How does a protein grip a surface that offers so few polar side chains? This site, on a PASTA domain-containing protein from Micromonospora, consists of a proline-rich stretch beside a helix bearing leucines, a threonine and an arginine. The binder is a nanobody, and both chains are numbered sequentially, without an antibody numbering scheme. The structures and effects on binding described here are a prediction model's presumably reasonable guesses, and none has been measured.

The target: MPVPPLAGLPQATAEGLLTRLGLAYRVVYRPSELPPGTVVGTEPEAGTSVSTDDEVLLIISQADSPTGASPTTPSPTVTSTP

The starting nanobody: QVQLVETGGGLVQAGGSLRLSCAASGSISGIVLMGWFRQAPGKEREFVATIMDRDDSTYYADSVKGRFTISRDNGKNMVYLQMHSLKPEDTAIYYCAALYYDSNSPDGFLYYWGQGTQVTVSS

A model of the two together, with the target as the first chain:
């Protein structure tokens, strides 16, 4: 079955749809201009055929410029980026 | 084929209210979720609210939580967005969207979009 086009949806909506379809998934966070908690995309990309035994990577927006503080996770790499 | 028709947009003062309606017609049995998105000038389209077809679960963008309410008619062919406490930053073209699934189609999933309705919030 094809990966649903989840980009732009909230994480909870995306997870609910994947669960309804019986697709296994894993969540990762990536900096993005989208509001935090918004789906950036998936891997494989939307429309790619997968089986229910495959795992879909659900990519969720995190703040564009992580601060030097640890806002959400205890183990971000401490590097400055512009 | 699914057709979506939005109504209810317009000009409103800050603090005001509007109710957007979206009528779906055509082959609507394949719709798995419906929702509202918006695009302000110079910005990317952003999620506003969704409602799931089977359990009526609702989800909102943080920027509209507590102010906007999505709901659906029992016939599942009408979706509403009730907007309260409108702010100038809510100014955008609001699009109704439906995600459709057809297991017999090579495309599988398709988004259908309305033409959009302008909401303008003046200060």
């Amino acid at each position: 079955m094809p990966v649903p086009p989840l980009a732009g949806l909230p994480q909870a909506t995306a997870e609910g749809l994947l669960t309804r379809l019986g697709l296994a998934y894993r969540v990762v966070y990536r900096p993005s201009e989208l509001p935090p908690g918004t789906v950036v995309g998936t891997e494989p990309e939307a429309g790619t055929s997968v089986s229910t035994d495959d795992e879909v990577l659900l990519i969720i927006s995190q703040a564009d410029s992580p601060t030097g503080a640890s806002p959400t996770t205890p183990s971000p790499t401490v590097t400055s980026t512009p | 084929q699914v057709q979506l028709v939005e109504t209810g947009g317009g000009l409103v003062q800050a603090g005001g209210s509007l109710r957007l309606s979206c009528a779906a017609s055509g082959s609507i049995s394949g719709i798995v979720l419906m929702g509202w998105f918006r695009q302000a000038p110079g910005k990317e389209r952003e999620f506003v609210a969704t409602i799931m077809d089977r359990d009526d679960s609702t989800y909102y963008a943080d920027s509209v939580k507590g102010r906007f309410t999505i709901s659906r008619d029992n016939g599942k062919n009408m979706v509403y967005l009730q907007m309260h406490s409108l702010k100038p930053e809510d100014t955008a073209i609001y699009y109704c969207a439906a995600l459709y699934y057809d297991s017999n189609s090579p495309d599988g999933f398709l988004y259908y979009w309305g033409q959009g309705t302008q909401v303008t919030v003046s200060s």

We begin in the binder's CDR3 with phenylalanine 109 to methionine. The ring lies against target Pro2, Val3, Pro4, Pro5 and Leu21. The predicted verdict is a badly impaired binder, so the starting design stays. No reliable pose emerges, suggesting that a flexible chain cannot replace a broad, flat ring against these prolines.

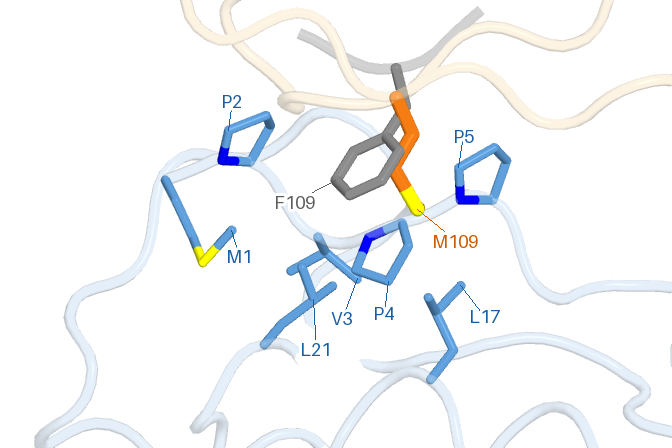
Phenylalanine 109 to methionine, overlaid on the earlier pose near target Pro2 to Pro5 and Leu21, with the old side chain gray, the new one orange and target residues blue. In every panel, a dashed line is a polar contact in that particular model; a bond that most other predictions lack is treated as absent in the text.

The next variant combines leucine 33 to glutamate in CDR1 with aspartate 53 to proline in CDR2. The leucine grazes target Thr13 and Leu17, and the aspartate grazes Arg20. I'd call the pair a heavy loser for predicted binding, and we drop it. The model cannot place it with confidence; a charge beside nonpolar surface or a constrained loop could be responsible.

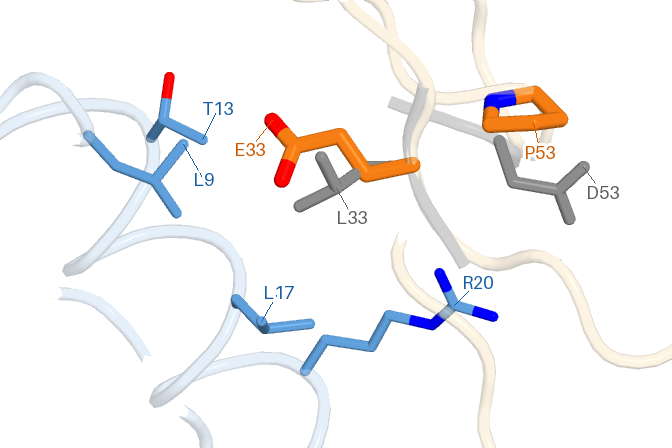
Leucine 33 to glutamate and aspartate 53 to proline, overlaid on the earlier pose near target Thr13, Leu17 and Arg20.

Aspartate 53 to glutamate comes with tyrosine 111 to serine. The aspartate only brushes target Arg20, while the CDR3 tyrosine rests on Pro5 and hydrogen-bonds to its backbone. Once these are introduced, the modelled interaction weakens sharply, and neither is kept. The pose becomes uncertain. I suspect the missing ring, though the mutations are not tested separately.

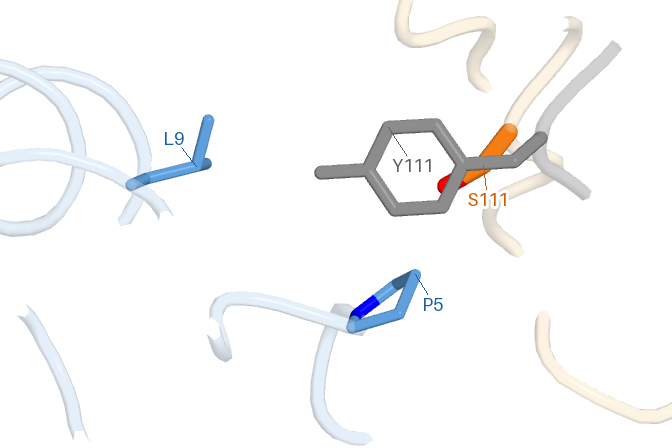
Tyrosine 111 to serine beside target Pro5 and Leu9.

Now take tyrosine 101 to valine with phenylalanine 109 to isoleucine. The tyrosine covers target Met1 and Pro2, and the phenylalanine covers Pro2 through Pro5 and Leu21. For this variant, predicted binding deteriorates severely, so it is discarded. There is no dependable pose, and I infer that branched aliphatic groups cover this strip less well than rings.

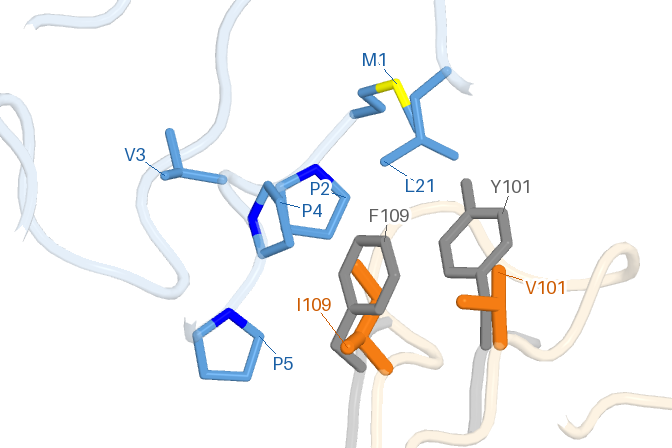
Tyrosine 101 to valine and phenylalanine 109 to isoleucine, overlaid on the earlier pose along target Met1 to Pro5 and Leu21.

Leucine 33 to histidine is paired with threonine 50 to lysine. The leucine lightly touches the target helix, where the CDR2 threonine hydrogen-bonds to Thr13. Per the model, the pair probably lowers affinity greatly, and we leave it behind. No convincing complex forms, perhaps because a long, charged lysine fits poorly in the threonine's place.

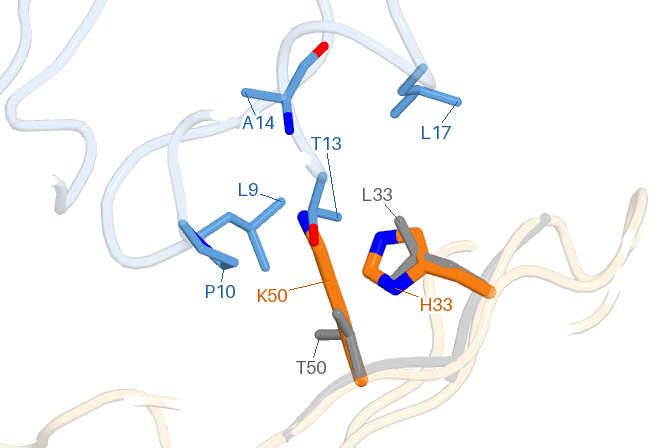
Leucine 33 to histidine and threonine 50 to lysine, overlaid on the earlier pose near target Leu9, Thr13 and Leu17.

Next come methionine 52 to isoleucine and leucine 99 to tyrosine, whose original side chains meet target Leu17 and Pro5, respectively. The computed verdict is a much poorer binder, also set aside. Without a trustworthy pose, I can only guess that branching at 52 or bulk at 99 spoils the fit.

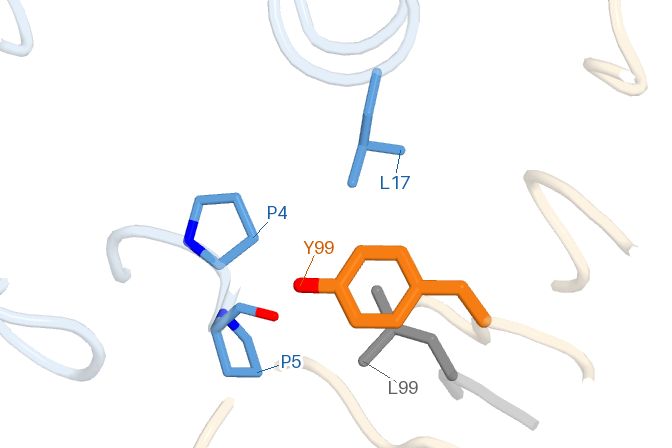
Leucine 99 to tyrosine near target Pro4, Pro5 and Leu17.

Leucine 33 to serine, alone, shortens the side chain that skims target Thr13 and Leu17. I'd call it about neutral for predicted binding, and the leucine stays. The serine still skims Leu17, but the pose shifts. Binder Val32 moves from target Leu17 to Leu21, and framework Phe47 gains target Leu9 and Thr13, while the hydrogen bonds from binder Thr50 and Tyr111 disappear. The gains and losses may simply cancel.

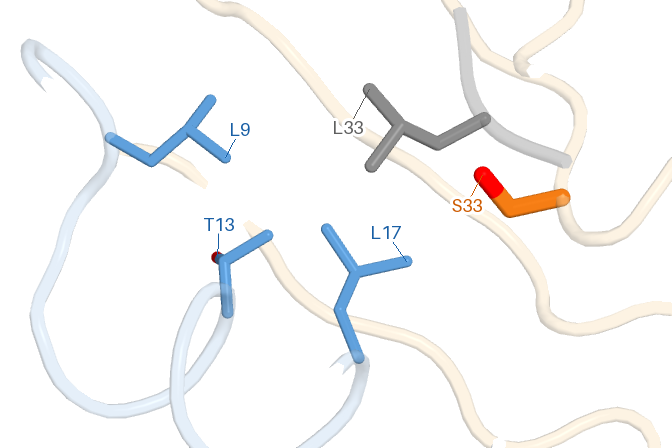
Leucine 33 to serine beside target Leu9, Thr13 and Leu17.

Aspartate 107 to alanine accompanies tyrosine 111 to tryptophan. The aspartate has no lasting contact, and the tyrosine holds target Pro5. With both in place, the modelled interaction is essentially unaltered, so we keep the starting design. The alanine grazes target Pro2, and the tryptophan preserves the Pro5 packing and backbone hydrogen bond while reaching Leu9. The larger ring apparently fits, without a net benefit in this pairing.

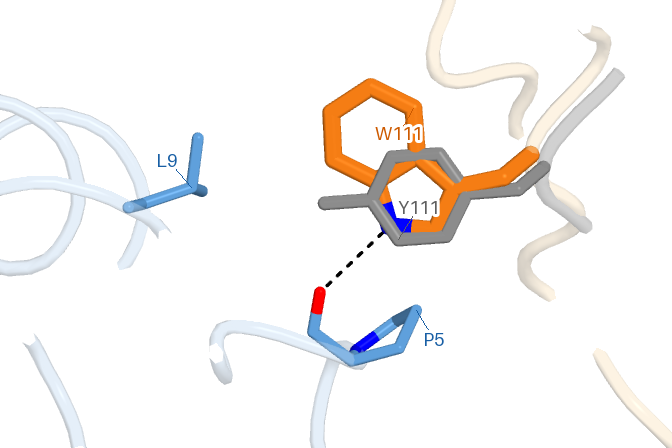
Tyrosine 111 to tryptophan beside target Pro5 and Leu9.

Threonine 50 to leucine with phenylalanine 109 to methionine changes both the partner of target Thr13 and the ring over the prolines. Predicted binding falls steeply, and the pair is dropped. No reliable pose results. Since the methionine does this alone, we learn little about the leucine.

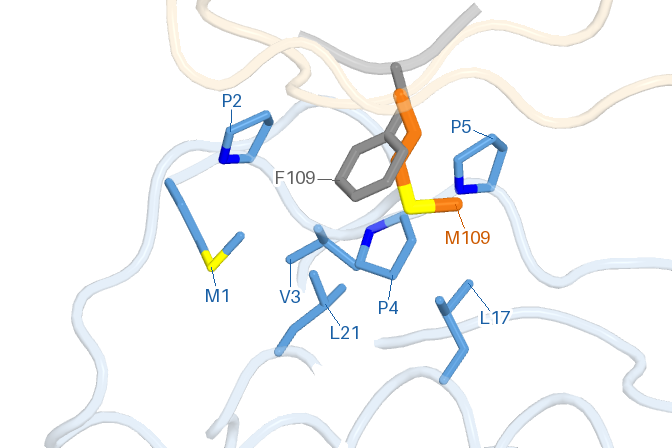
Phenylalanine 109 to methionine, overlaid on the earlier pose near target Pro2 to Pro5 and Leu21.

Leucine 99 to methionine and tyrosine 101 to glutamate replace side chains lying on target Pro5 and on Met1 and Pro2, respectively. According to the model, affinity probably drops a long way, so neither is retained. The placement is again uncertain. A carboxylate is plausibly a poor cover for methionine and proline, though the change at 99 may contribute.

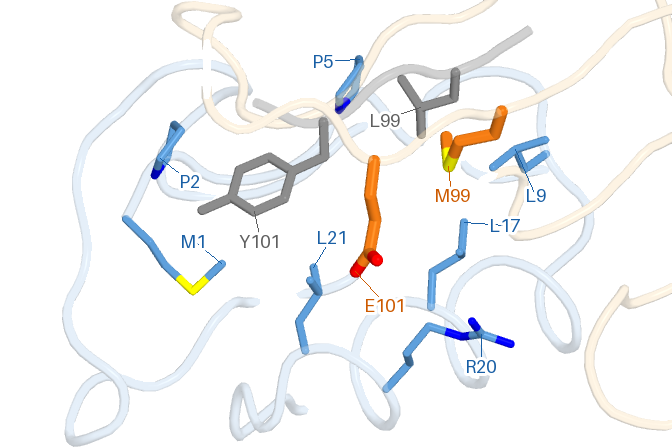
Leucine 99 to methionine and tyrosine 101 to glutamate near target Met1, Pro2 and Pro5.

Tyrosine 59 to glutamine alters a CDR2 residue lying against target Pro10, Ala12 and Thr13. The predicted verdict is an improved binder, which becomes the best design so far. Glutamine keeps Pro10 and Ala12 and gives up Thr13. The contacts don't explain the gain, though a slimmer side chain may sit more easily at the start of the helix.

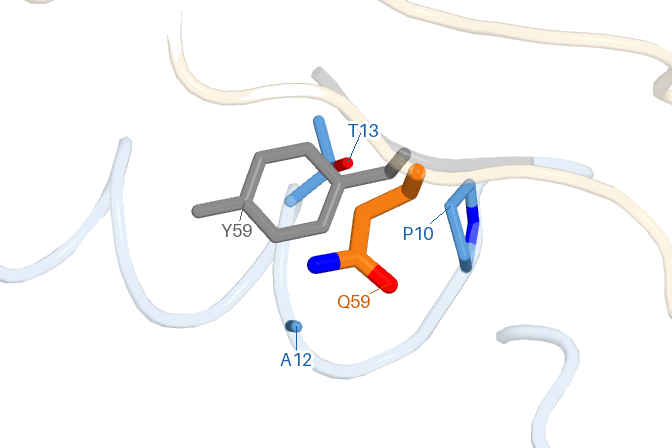
Tyrosine 59 to glutamine beside target Pro10, Ala12 and Thr13.

On that background we have methionine 52 to phenylalanine and phenylalanine 109 to tryptophan. The methionine touches target Leu17, and the phenylalanine spans the proline strip and Leu21. I'd call the pair a winner for predicted binding, and both go forward.

Binder Phe52 spreads across target Thr13, Gly16, Leu17 and Arg20, probably helped by the flat patch that glycine leaves on a helix. Binder Trp109 gives up target Val3 but reaches Leu17 and hydrogen-bonds to the Pro2 backbone, as an indole can and a phenyl ring cannot. Meanwhile, binder Val32 releases target Leu17 and Arg20, binder Asp55 forms a salt bridge with that arginine, and binder Leu33 settles on target Thr13. Either mutation, or both, could account for the gain.

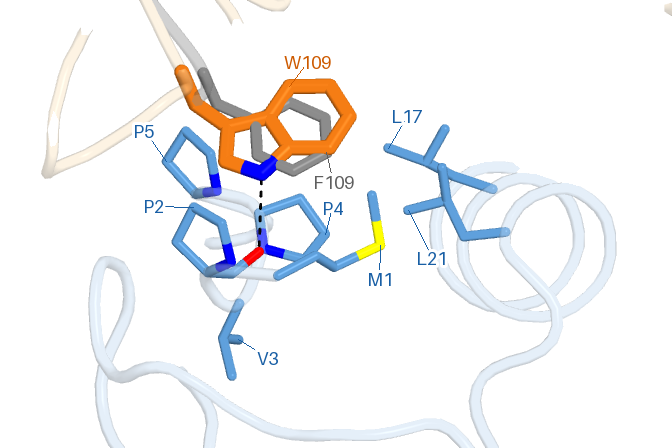
Phenylalanine 109 to tryptophan against target Pro2 to Pro5, Leu17 and Leu21.

Phenylalanine 52 to aspartate is combined with glutamine 59 to arginine. The ring covers the target helix, and the glutamine now rests just on target Ala12. Once they are introduced, the computed interaction weakens, and we return to the best design so far. The aspartate forms a salt bridge with target Arg20 and the new arginine touches Pro10 and Ala12, but the ring's packing is gone, as is that of binder Thr50 on target Thr13. The ion pair seemingly cannot repay the lost coverage.

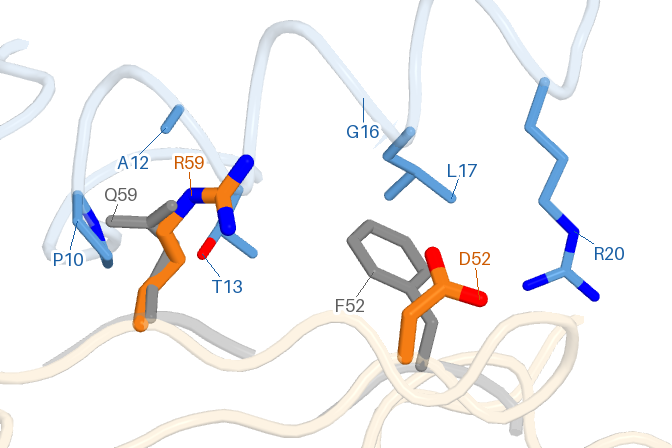
Phenylalanine 52 to aspartate and glutamine 59 to arginine near target Pro10, Ala12, Leu17 and Arg20.

Aspartate 107 to serine changes a residue that by now brushes target Pro2. For this variant, predicted binding is about unchanged, and the aspartate stays. Serine lightly touches target Pro2 and Gly47, while binder Glu44 approaches the similarly charged target Glu33. Position 107 looks peripheral.

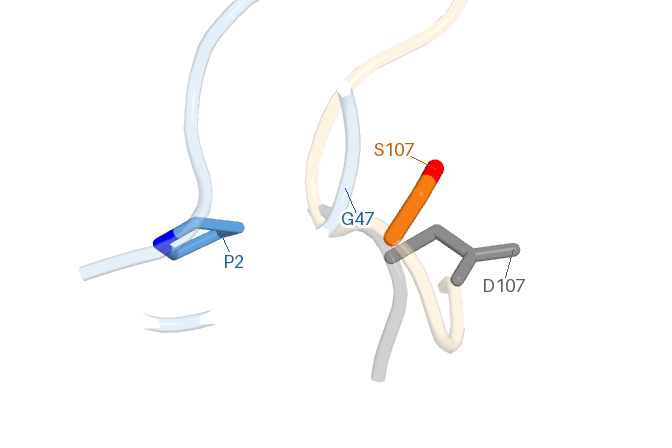
Aspartate 107 to serine near target Pro2 and Gly47.

Serine 105 to leucine comes with tyrosine 111 to tryptophan. The CDR3 serine makes no persistent contact, and the tyrosine still packs and hydrogen-bonds at target Pro5. Per the model, the pair probably boosts affinity, and it becomes the best design so far. The tryptophan keeps those interactions and adds target Leu9, binder Asp107 settles against target Gly47, and the leucine stays clear of the target. The added packing is an attractive explanation, but this tryptophan was part of a neutral pair earlier, so the leucine or the changed background may matter.

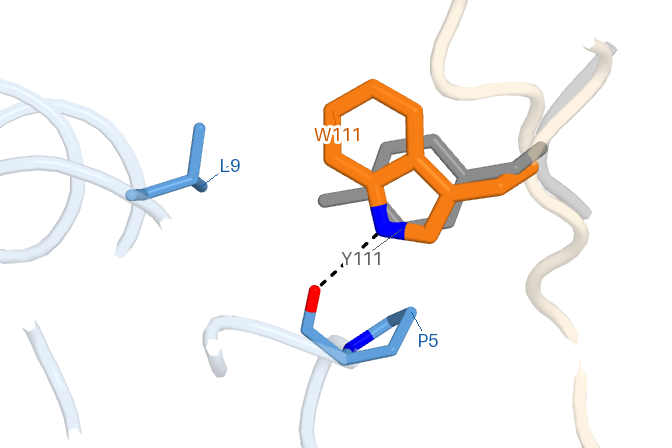
Tyrosine 111 to tryptophan next to target Pro5 and Leu9.

Phenylalanine 52 to histidine isolates the ring over target Thr13, Gly16, Leu17 and Arg20. The predicted verdict is an impaired binder, so phenylalanine stays. Histidine retains only Thr13. Target Arg20 trades its salt bridge from binder Asp55 to Asp53, touches binder Val32 and lies near the positive binder Arg54. A smaller, more polar ring apparently cannot cover this helix face.

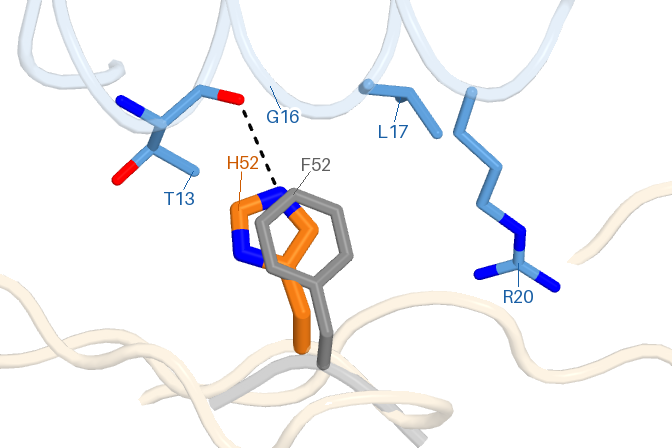
Phenylalanine 52 to histidine beside target Thr13, Gly16, Leu17 and Arg20.

Threonine 50 to histidine is paired with tyrosine 101 to valine. The threonine packs and hydrogen-bonds at target Thr13, and the tyrosine covers Met1 and Pro2. I'd call this a heavy loser for predicted binding, and it is not kept. Histidine preserves both Thr13 interactions, but valine makes no steady contact. Binder Leu33 also loses target Leu9 and Thr13, and binder Phe52 loses Gly16. I suspect the missing tyrosine, although the bulkier histidine may displace its neighbours.

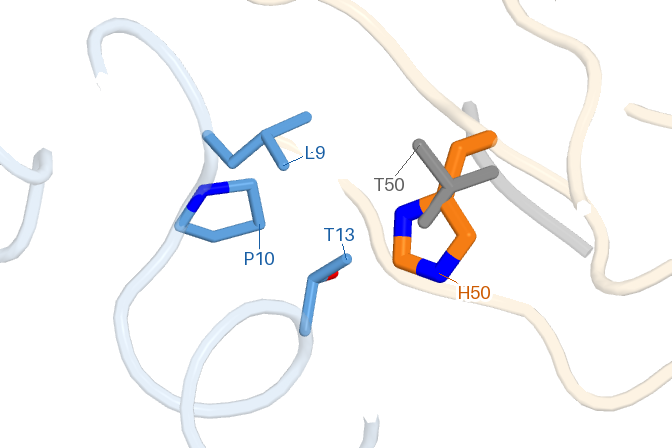
Threonine 50 to histidine near target Leu9, Pro10 and Thr13.

The best design overall therefore carries methionine 52 to phenylalanine, tyrosine 59 to glutamine, serine 105 to leucine, phenylalanine 109 to tryptophan and tyrosine 111 to tryptophan. It is predicted to bind far better than the start, with a confidently modelled interface.

Its sequence: QVQLVETGGGLVQAGGSLRLSCAASGSISGIVLMGWFRQAPGKEREFVATIFDRDDSTQYADSVKGRFTISRDNGKNMVYLQMHSLKPEDTAIYYCAALYYDSNLPDGWLWYWGQGTQVTVSS

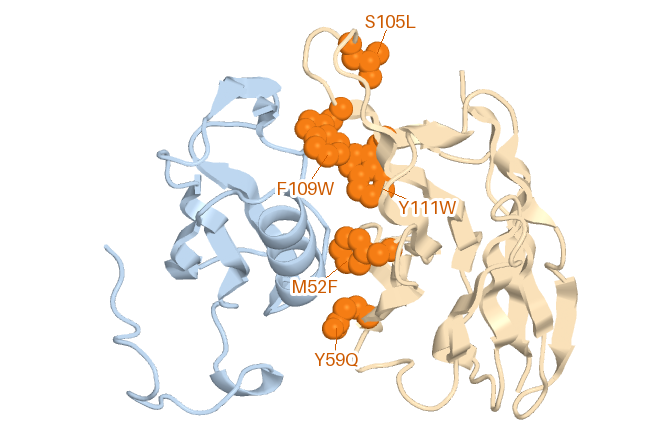
The whole final complex, with the target pale blue, the binder pale orange and side chains that differ from the start as orange spheres.

Along the target's proline strip, the predictions favor large aromatic side chains from CDR3: tyrosine at 101 over Met1 and Pro2, tryptophan at 109 over the prolines and Leu21, and tryptophan or tyrosine at 111 over Pro5, which binder Leu99 also covers. The target's backbone at Pro2 and Pro5 supplies hydrogen-bond partners. Against the helix, they favor phenylalanine at 52, threonine at 50 for target Thr13, aspartate at 55 for target Arg20, and glutamine over tyrosine at 59. Position 107 appears tolerant, and the role of 105 is unresolved. They argue against replacing the CDR3 rings with smaller aliphatic or polar groups, and against giving up nonpolar coverage at 52, even for a salt bridge.